Substitutions in an antibody Fv directed at a Cohaesibacter winged helix-turn-helix protein

The target, a winged helix-turn-helix domain-containing protein from Cohaesibacter: MSGTLGLYVSDEQLCDLLGVGKDKGRIAFQELEIQGFPRKDKLFANKRYFPAVKAFLDDRNGLSRESEPLLTQDGEENWDG

The starting Fv: VH: QVQLVQSGAEVKKPGSSVKVSCKASGGNINFLIISWVRQAPGQGLEWMGWILQVFGAANYAQKFQGRVIITADESSNTAYMELNSLKSEDTAVYYCAKIDLLFSISDTISVIRLFDIWGQGTMVTVSS VL: DIVLTQTPLSLPVSLGDQASISCRSSQSLLLSDGNNSLHWYLQKPGQSPKLLIYKASNRASGVPDRFSGSGSGTDFTLKISRVEAEDLGVYFCSQTLQFIPITFGAGTKLELK

A model of the two together, with the target as the first chain:
Amino acid sequence: MSGTLGLYVSDEQLCDLLGVGKDKGRIAFQELEIQGFPRKDKLFANKRYFPAVKAFLDDRNGLSRESEPLLTQDGEENWDG
Amino acid sequence: QVQLVQSGAEVKKPGSSVKVSCKASGGNINFLIISWVRQAPGQGLEWMGWILQVFGAANYAQKFQGRVIITADESSNTAYMELNSLKSEDTAVYYCAKIDLLFSISDTISVIRLFDIWGQGTMVTVSS
Amino acid sequence: DIVLTQTPLSLPVSLGDQASISCRSSQSLLLSDGNNSLHWYLQKPGQSPKLLIYKASNRASGVPDRFSGSGSGTDFTLKISRVEAEDLGVYFCSQTLQFIPITFGAGTKLELK
């Protein structure tokens, strides 16, 4: 998918991107929803918006969106966990 | 800025175990990807495994499967690498290192992994 | 596992020389977005490795422009246009296309003649 739709990821895709097991990842993502982990969006095939996932994880590491530039298109961005 | 400080050098006998610590500051260990890499004297780098604790994920190189245990403790903000059944060939400097994820977001999402922050290294000597 | 073969393993130089180090991968490191998952690290004597070049050709922050990386797919080269004393040490290529396991080349020791 391209554009905004290409930024939505399934839990399987997210596990692959993060290098985690699919069963453990899926459970952890669901448990983190209480803390604001981006929920699945029914209008986008029950996928999660990846930029929001990345922002959630960055925030947990003490990184703030206001503190660091976000390179969300053709740029690069580090996930310093 | 994340920093990683490792425990001190150890001298061990063959058949014993070693547990090296890697304390993080400037970041939460639970959300860091912490990798362990070793370097035998005068030799290259060898990846051992990594952990991403928030997702309960720990993965090991096939060579070390069954002998290495990588853990993380959120309360002490510390990762650990335990290597069992030590042999003289395990004599090496053991590094913890943070894996950084570079996302390229355009038509697709791709990820590149890098070692960006390294601990100072822990010399483990296995001698009879 | 992806095997990285570095040549040469030892590279004696005089200060001011151009240096060239090769890294060959057992399989393509090219991603679908056109980037290569091949990186270079420098380990100076007594120090931990430090990132030098990422994605085959991008210099890490603070790395002088006398360092350049090139190549794609399976064949990669690191060049130093004029070697300085601070450049001495061991250079490792690394691939992260597969991250279980991440693999390294055997290293190239850049040393004075």

Binder residues carry H: (heavy chain) or L: (light chain), and unprefixed residues belong to the target. Numbering is sequential along each chain. All structures and binding effects described here are computational predictions, not measurements.

The site is largely helical and hydrophobic. Initially, CDR-H1 lies against R60 and N61, CDR-H2 covers L18 to V20 and A28 to L32, and CDR-H3 reaches L7, L17, F50 and K54. The light chain meets G19 and E76. Each step modifies the best design so far, called the incumbent.

1. The first step changes F to W at position H:103, which packs against F50 and K54, and F to S at L:99, which rests on G19. Predicted binding improves, and both substitutions are kept. H:W103 adds L17 and L18 to its partners, L:S99 only grazes D16 and G19, and H:R113 gains a hydrogen bond to the L18 backbone. The larger indole plausibly bridges neighbouring hydrophobic surfaces, although its contribution is not isolated.

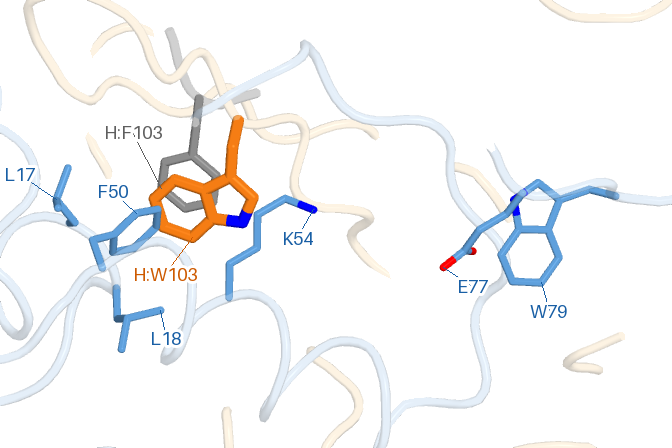
F to W at H:103 near L17, L18, F50 and K54, with the old side chain gray, the new one orange and target residues blue. Dashes in these pictures mark polar contacts in a single prediction; only those that persist from model to model count as bonds in the text.

2. Four substitutions follow: L to A at H:32, F to L at H:55, D to H at H:100 and L to I at H:102. H:L32 brushes N61, H:F55 sits among L18, V20, A28, F29, L32 and L57, H:D100 forms a salt bridge with R65, and H:L102 has no stable partner. The outcome for target engagement is a large predicted loss. H:A32 reaches L63, but H:L55 gives up L18, L32 and L57, and the salt bridge disappears. An underfilled pocket and the lost charge pair are both likely costs.

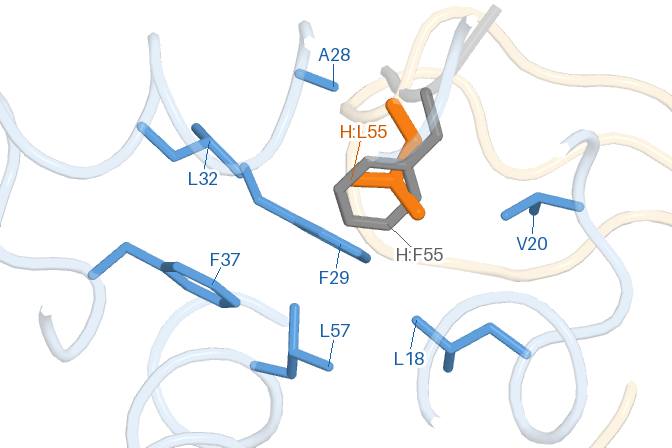
F to L at H:55 among L18, V20, A28, F29, L32 and L57.

3. This step changes D to Y at H:107, which skims S2 and G6, and S to N at L:99, beside D16 and G19. The computed consequence for complex formation is a loss. H:Y107 remains peripheral, L:N99 packs on D16, and CDR-H2 gains contacts. H:R113 loses its bond to L18 as the pose moves, which may outweigh those additions.

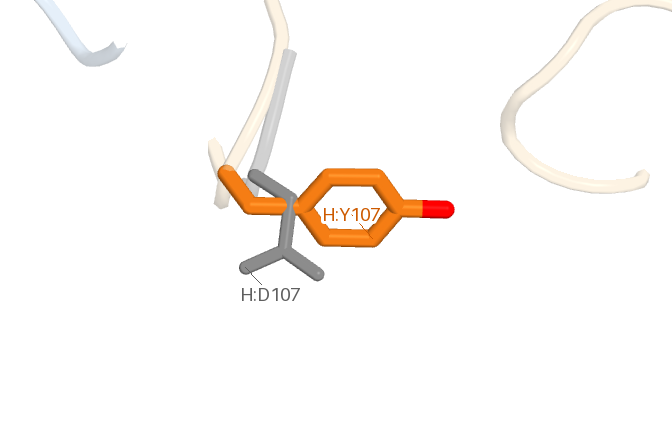
D to Y at H:107, with the old binder overlaid on the new pose and no target residue near enough to draw.

4. Next come L to W at H:101, which just reaches L18, and T to W at H:108, which has no lasting contact. In this variant, the modelled association is weaker than in the incumbent. H:W101 packs on L18 and L:Q98 engages D16 and L17, while H:W108 finds no partner. These contacts do not explain the decline.

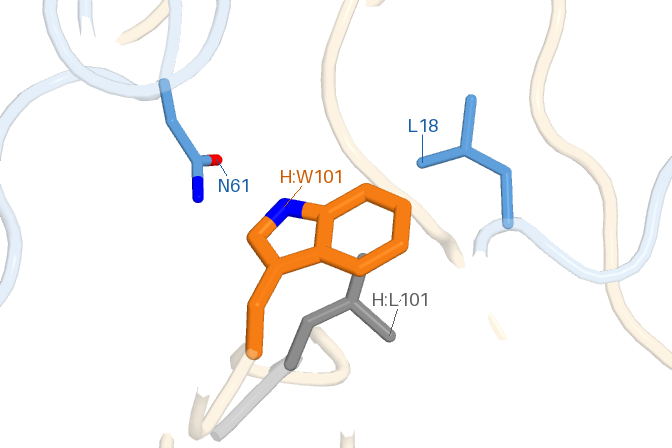
L to W at H:101 near L18 and N61.

5. The substitutions are F to Y at H:31, L to G at H:32, F to R at H:55 and S to R at H:104. The old residues respectively pack on R60, brush N61, fill the pocket around F29 and make no stable contact. Together the changes sharply reduce predicted binding, and the complex cannot be placed reliably. A charged arginine in a hydrophobic pocket is the leading suspect, as burying it would carry a heavy desolvation cost.

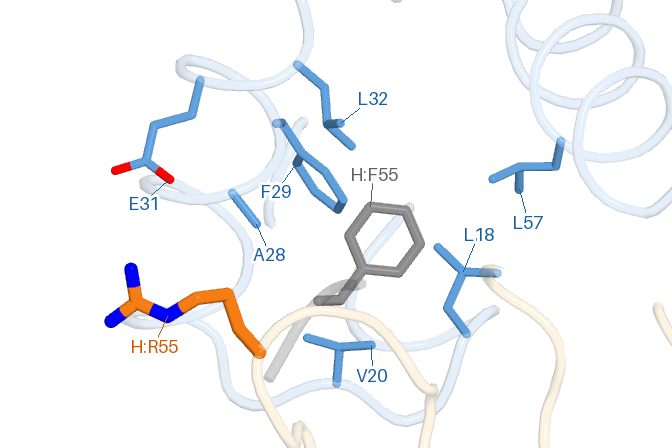
F to R at H:55 near L18, V20, A28, F29, L32 and L57, with the variant overlaid on the earlier design's pose.

6. Here F goes to Q at H:31, which lies against R60, and R to S at H:113, which hydrogen-bonds to the L17 and L18 backbone. The pair is predicted to bind far more loosely than the incumbent. No dependable pose emerges. Glutamine lacks the flat aromatic face, and serine is probably too short to reach the backbone carbonyls, so two separate anchors may fail together.

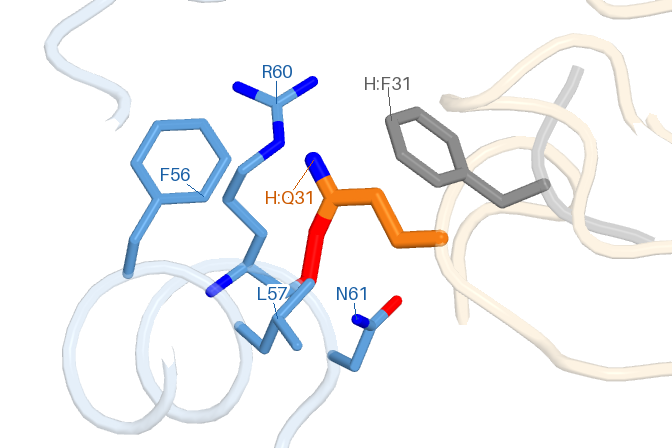
F to Q at H:31 near F56, L57, R60 and N61.

7. This step changes F to R at H:31, against R60, and I to V at H:105, against F50 and K54. Predicted binding suffers. H:R31 packs on R60 and N61 and bonds to the R60 backbone, while H:V105 retains only F50. Despite gains elsewhere, H:V54 leaves L32, H:F55 leaves V20 and H:R113 loses L18. The new polar contact apparently does not compensate for this disruption.

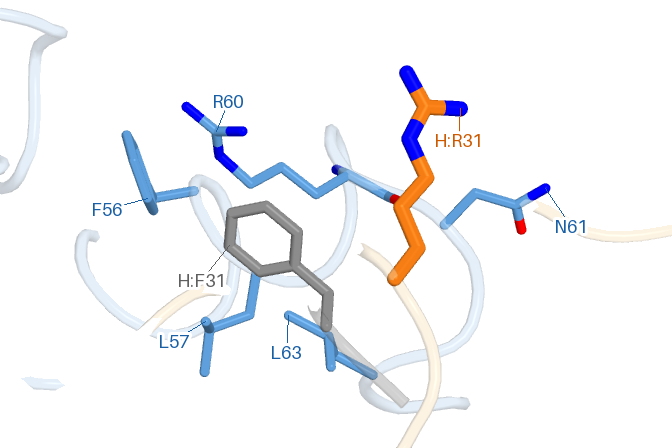
F to R at H:31 near F56, L57, R60, N61 and L63.

8. Two conservative substitutions follow, K to R at H:98 and L to V at H:114, where neither residue holds a stable contact. The predicted outcome for engagement is an improvement, and both are carried forward. H:R98 hydrogen-bonds to the N61 backbone, while H:V114 still has no partner. Arginine's longer reach and guanidinium donors offer a likely explanation, though valine could influence the loop's shape.

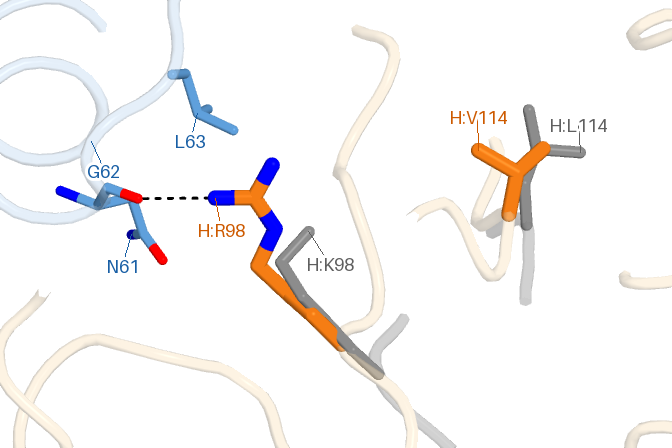
K to R at H:98 and L to V at H:114, with N61, G62 and L63.

9. This step reverts R to K at H:98, which bonds to N61, and W to F at H:103, which spans L17, L18, F50 and K54. Complex formation shows a predicted loss. H:K98 makes no such bond, H:F103 keeps only F50 and K54, and backbone bonds from H:F31 to N61 and H:G56 to K24 vanish. Since H:V114 and L:S99 remain, the result supports a role for arginine, tryptophan or both.

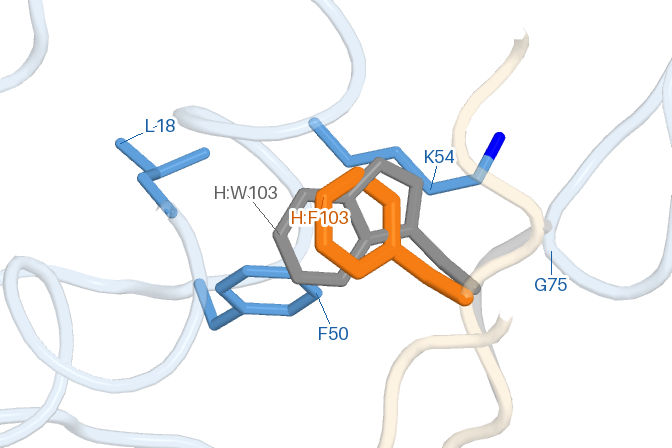
W to F at H:103 near L18, F50 and K54, with the old binder overlaid on the new pose.

10. The substitutions are L to F at H:32, A to T at H:58, D to Q at H:100 and I to V at L:100. H:L32 now packs on N61, H:D100 only skims L63 and R65, and the other two have no lasting contacts. The modelled association is stronger than in the incumbent, and all four are kept. H:F32 stays on N61 and H:Q100 packs on L63, while H:T58 and L:V100 remain without partners. Neutral glutamine may suit a leucine neighbour better than aspartate does, but credit cannot be apportioned.

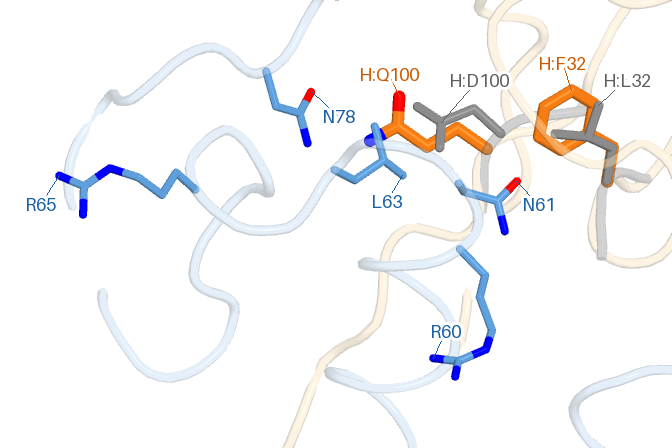
D to Q at H:100 and L to F at H:32, near R60, N61, L63 and R65.

11. Next come I to L at H:105, V to G at H:111, N to G at L:58 and S to K at L:99. H:I105 now packs on L7 and F50, H:V111 rests on L17, L:N58 has no stable partner, and L:S99 grazes G19. The combination reduces predicted binding. H:L105 trades L7 for P51 and K54, and H:G111 scarcely meets L17. L:K99 bonds to the D16 backbone and the light chain picks up W79, but these gains seem not to replace the lost leucine packing.

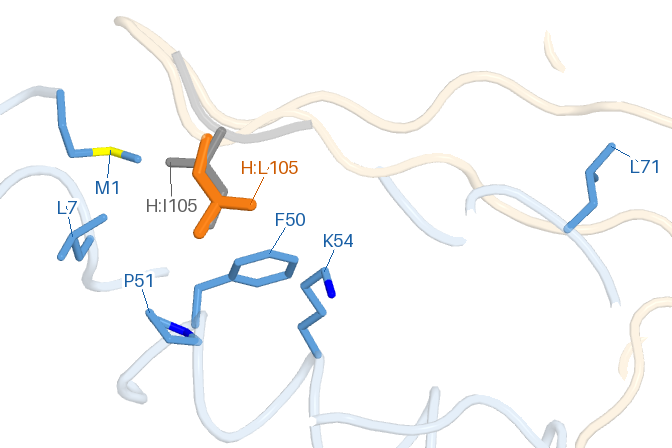
I to L at H:105 near L7, F50, P51 and K54.

12. Here F goes to L at H:31, which now packs on L32, F56 and R60 and forms a backbone bond to N61. K also goes to D at L:55, whose initial salt bridge to E76 is no longer present. Binding is expected to be much looser than in the incumbent. H:L31 merely brushes L57, H:R98 loses N61, and L:D55 has no partner. Loss of the aromatic ring is the likelier cause, although the charge reversal may contribute.

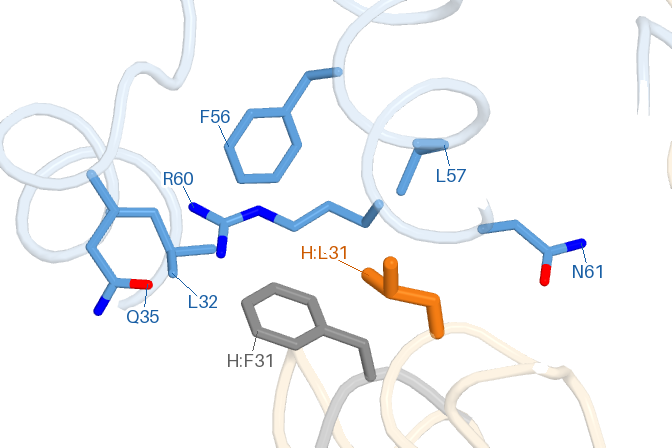
F to L at H:31 near L32, F56, L57, R60 and N61.

13. This step changes V to M at H:54, which packs on L32, and S to E at H:104, which has no lasting contact. Predicted binding suffers. H:M54 only skims A28, L32 and L57, H:E104 finds no partner, and H:F31 loses L32 and F56. The longer methionine may disturb a surface that CDR-H1 and CDR-H2 share.

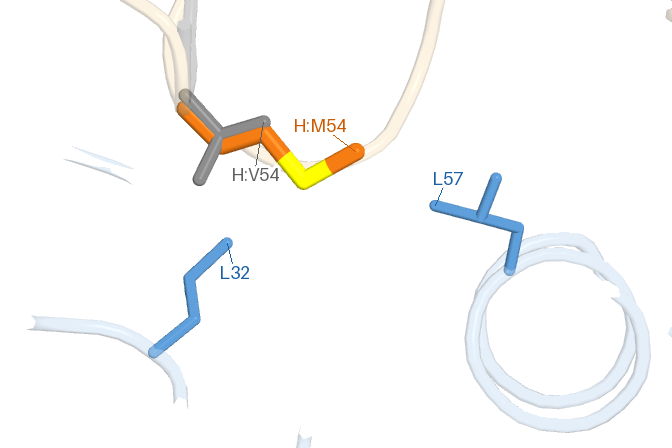
V to M at H:54 near L32 and L57.

14. CDR-H3 takes I to F at H:105, S to I at H:106, I to E at H:109 and V to N at H:111. H:I105 touches L7 and F50, H:S106 has no stable partner, H:I109 touches V9, L17 and F50, and H:V111 rests on L17. The outcome is a large predicted loss of engagement. H:F105 exchanges L7 for K54, H:E109 leaves its hydrophobic patch, and H:R113 loses L17. New backbone bonds, from H:I106 to L5 and H:N111 to L17, appear to be poor replacements for nonpolar packing.

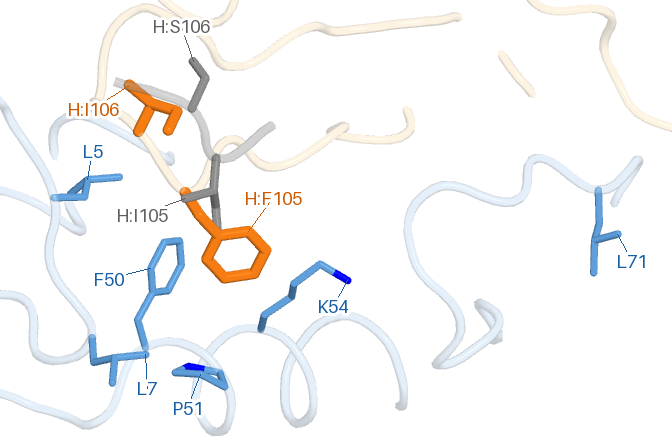
I to F at H:105 and S to I at H:106, near L5, L7, F50, P51 and K54.

15. The substitutions are F to N at H:32, I to Y at H:105, I to Q at H:109 and D to I at H:116. H:F32 lies on N61, the isoleucines cover L7, V9, L17 and F50, and H:D116 has no lasting contact. The computed consequence for complex formation is a large loss. H:N32, H:Q109 and H:I116 make only glancing contacts, and H:Y105 meets F50 and P51 but not L7. Neutral glutamine also fails to hold the H:109 patch, suggesting a need for hydrophobicity there beyond the absence of charge.

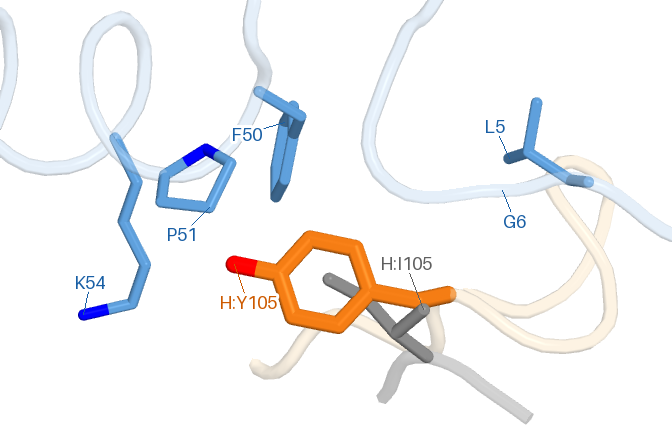
I to Y at H:105 near L5, G6, F50, P51 and K54, with the old binder overlaid on the new pose.

16. This step changes R to I at H:98, which bonds to the N61 backbone, and S to N at L:61, which has no stable partner. The modelled association is weaker than in the incumbent. L:N61 reaches L71, but H:I98 contacts nothing steadily, and H:F31 loses L32, F56 and its backbone bond to N61. That bond also disappears in step 9, so H:R98 may help position CDR-H1.

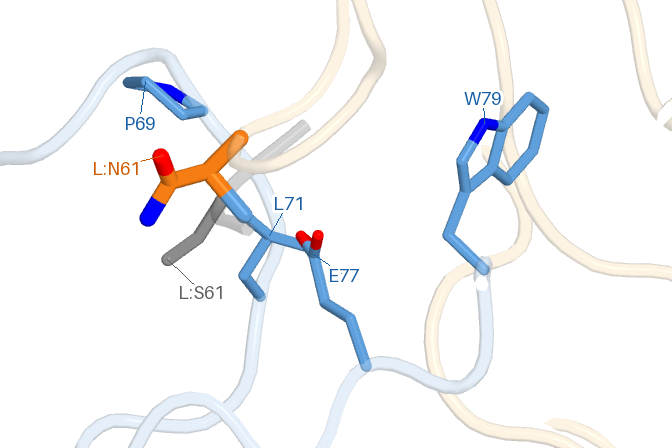
S to N at L:61 near P69, L71, E77 and W79.

17. Here V goes to L at H:111, which packs on L17, and S to D at L:99, which grazes G19. The pair greatly reduces predicted binding. H:L111 hardly meets L17, L:D99 has no stable contact, and H:N59 loses its bond to the G19 backbone, although the light chain gains W79. Leucine may fit poorly where the compact valine sits, and aspartate may be repelled by D16.

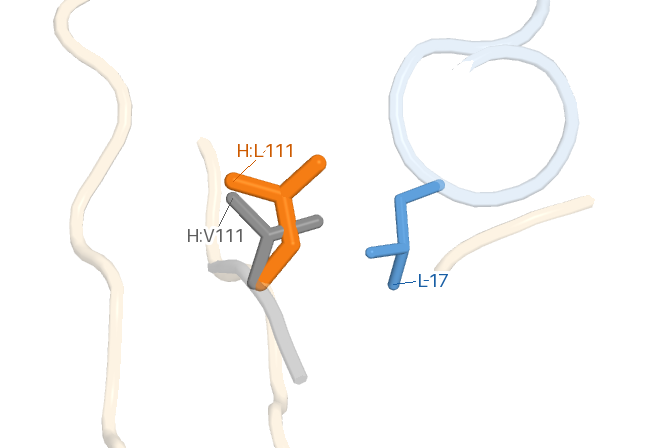
V to L at H:111 beside L17, with the old binder overlaid on the new pose.

The best design is that of step 10, which includes the substitutions from steps 1 and 8. Its interface is modelled with confidence, and its predicted binding is far better than at the start.

Its sequence: VH: QVQLVQSGAEVKKPGSSVKVSCKASGGNINFFIISWVRQAPGQGLEWMGWILQVFGATNYAQKFQGRVIITADESSNTAYMELNSLKSEDTAVYYCARIQLLWSISDTISVIRVFDIWGQGTMVTVSS VL: DIVLTQTPLSLPVSLGDQASISCRSSQSLLLSDGNNSLHWYLQKPGQSPKLLIYKASNRASGVPDRFSGSGSGTDFTLKISRVEAEDLGVYFCSQTLQSVPITFGAGTKLELK

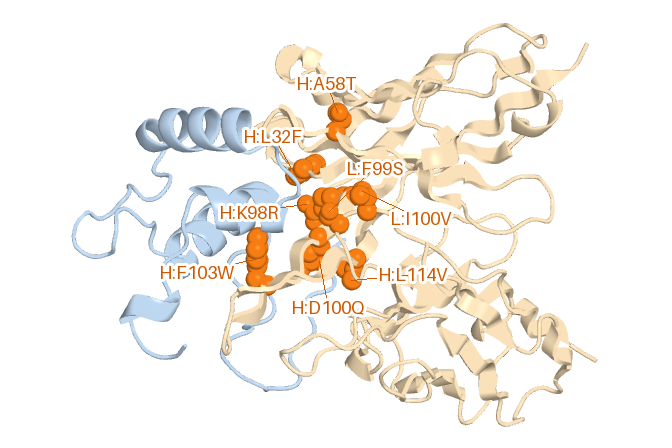
The final complex, with the target pale blue, the binder pale orange and side chains that differ from the start as orange spheres.

The predictions favor a heavy-chain interface built on closely fitted hydrophobic side chains. Aromatic rings suit H:31 against L32, F56 and R60, H:55 in the pocket around F29, and H:103, where tryptophan joins L17 and L18 to F50 and K54. Beta-branched aliphatic residues suit the adjoining surfaces: valine at H:54 on L32, isoleucine at H:105 and H:109 over L7, V9, L17 and F50, and valine at H:111 on L17.

The favored polar contacts go to the target's backbone, from H:R98 to N61, H:R113 to L17 and L18, and H:N59 to G19. The best design also places H:F32 on N61, H:Q100 on L63 and a small serine at L:99. Because every step combines substitutions, these individual preferences remain inferences. The predictions argue against shrinking the aromatic anchors, putting charged or polar groups into hydrophobic patches, replacing either arginine, or trading central packing for peripheral contacts with L71 and W79.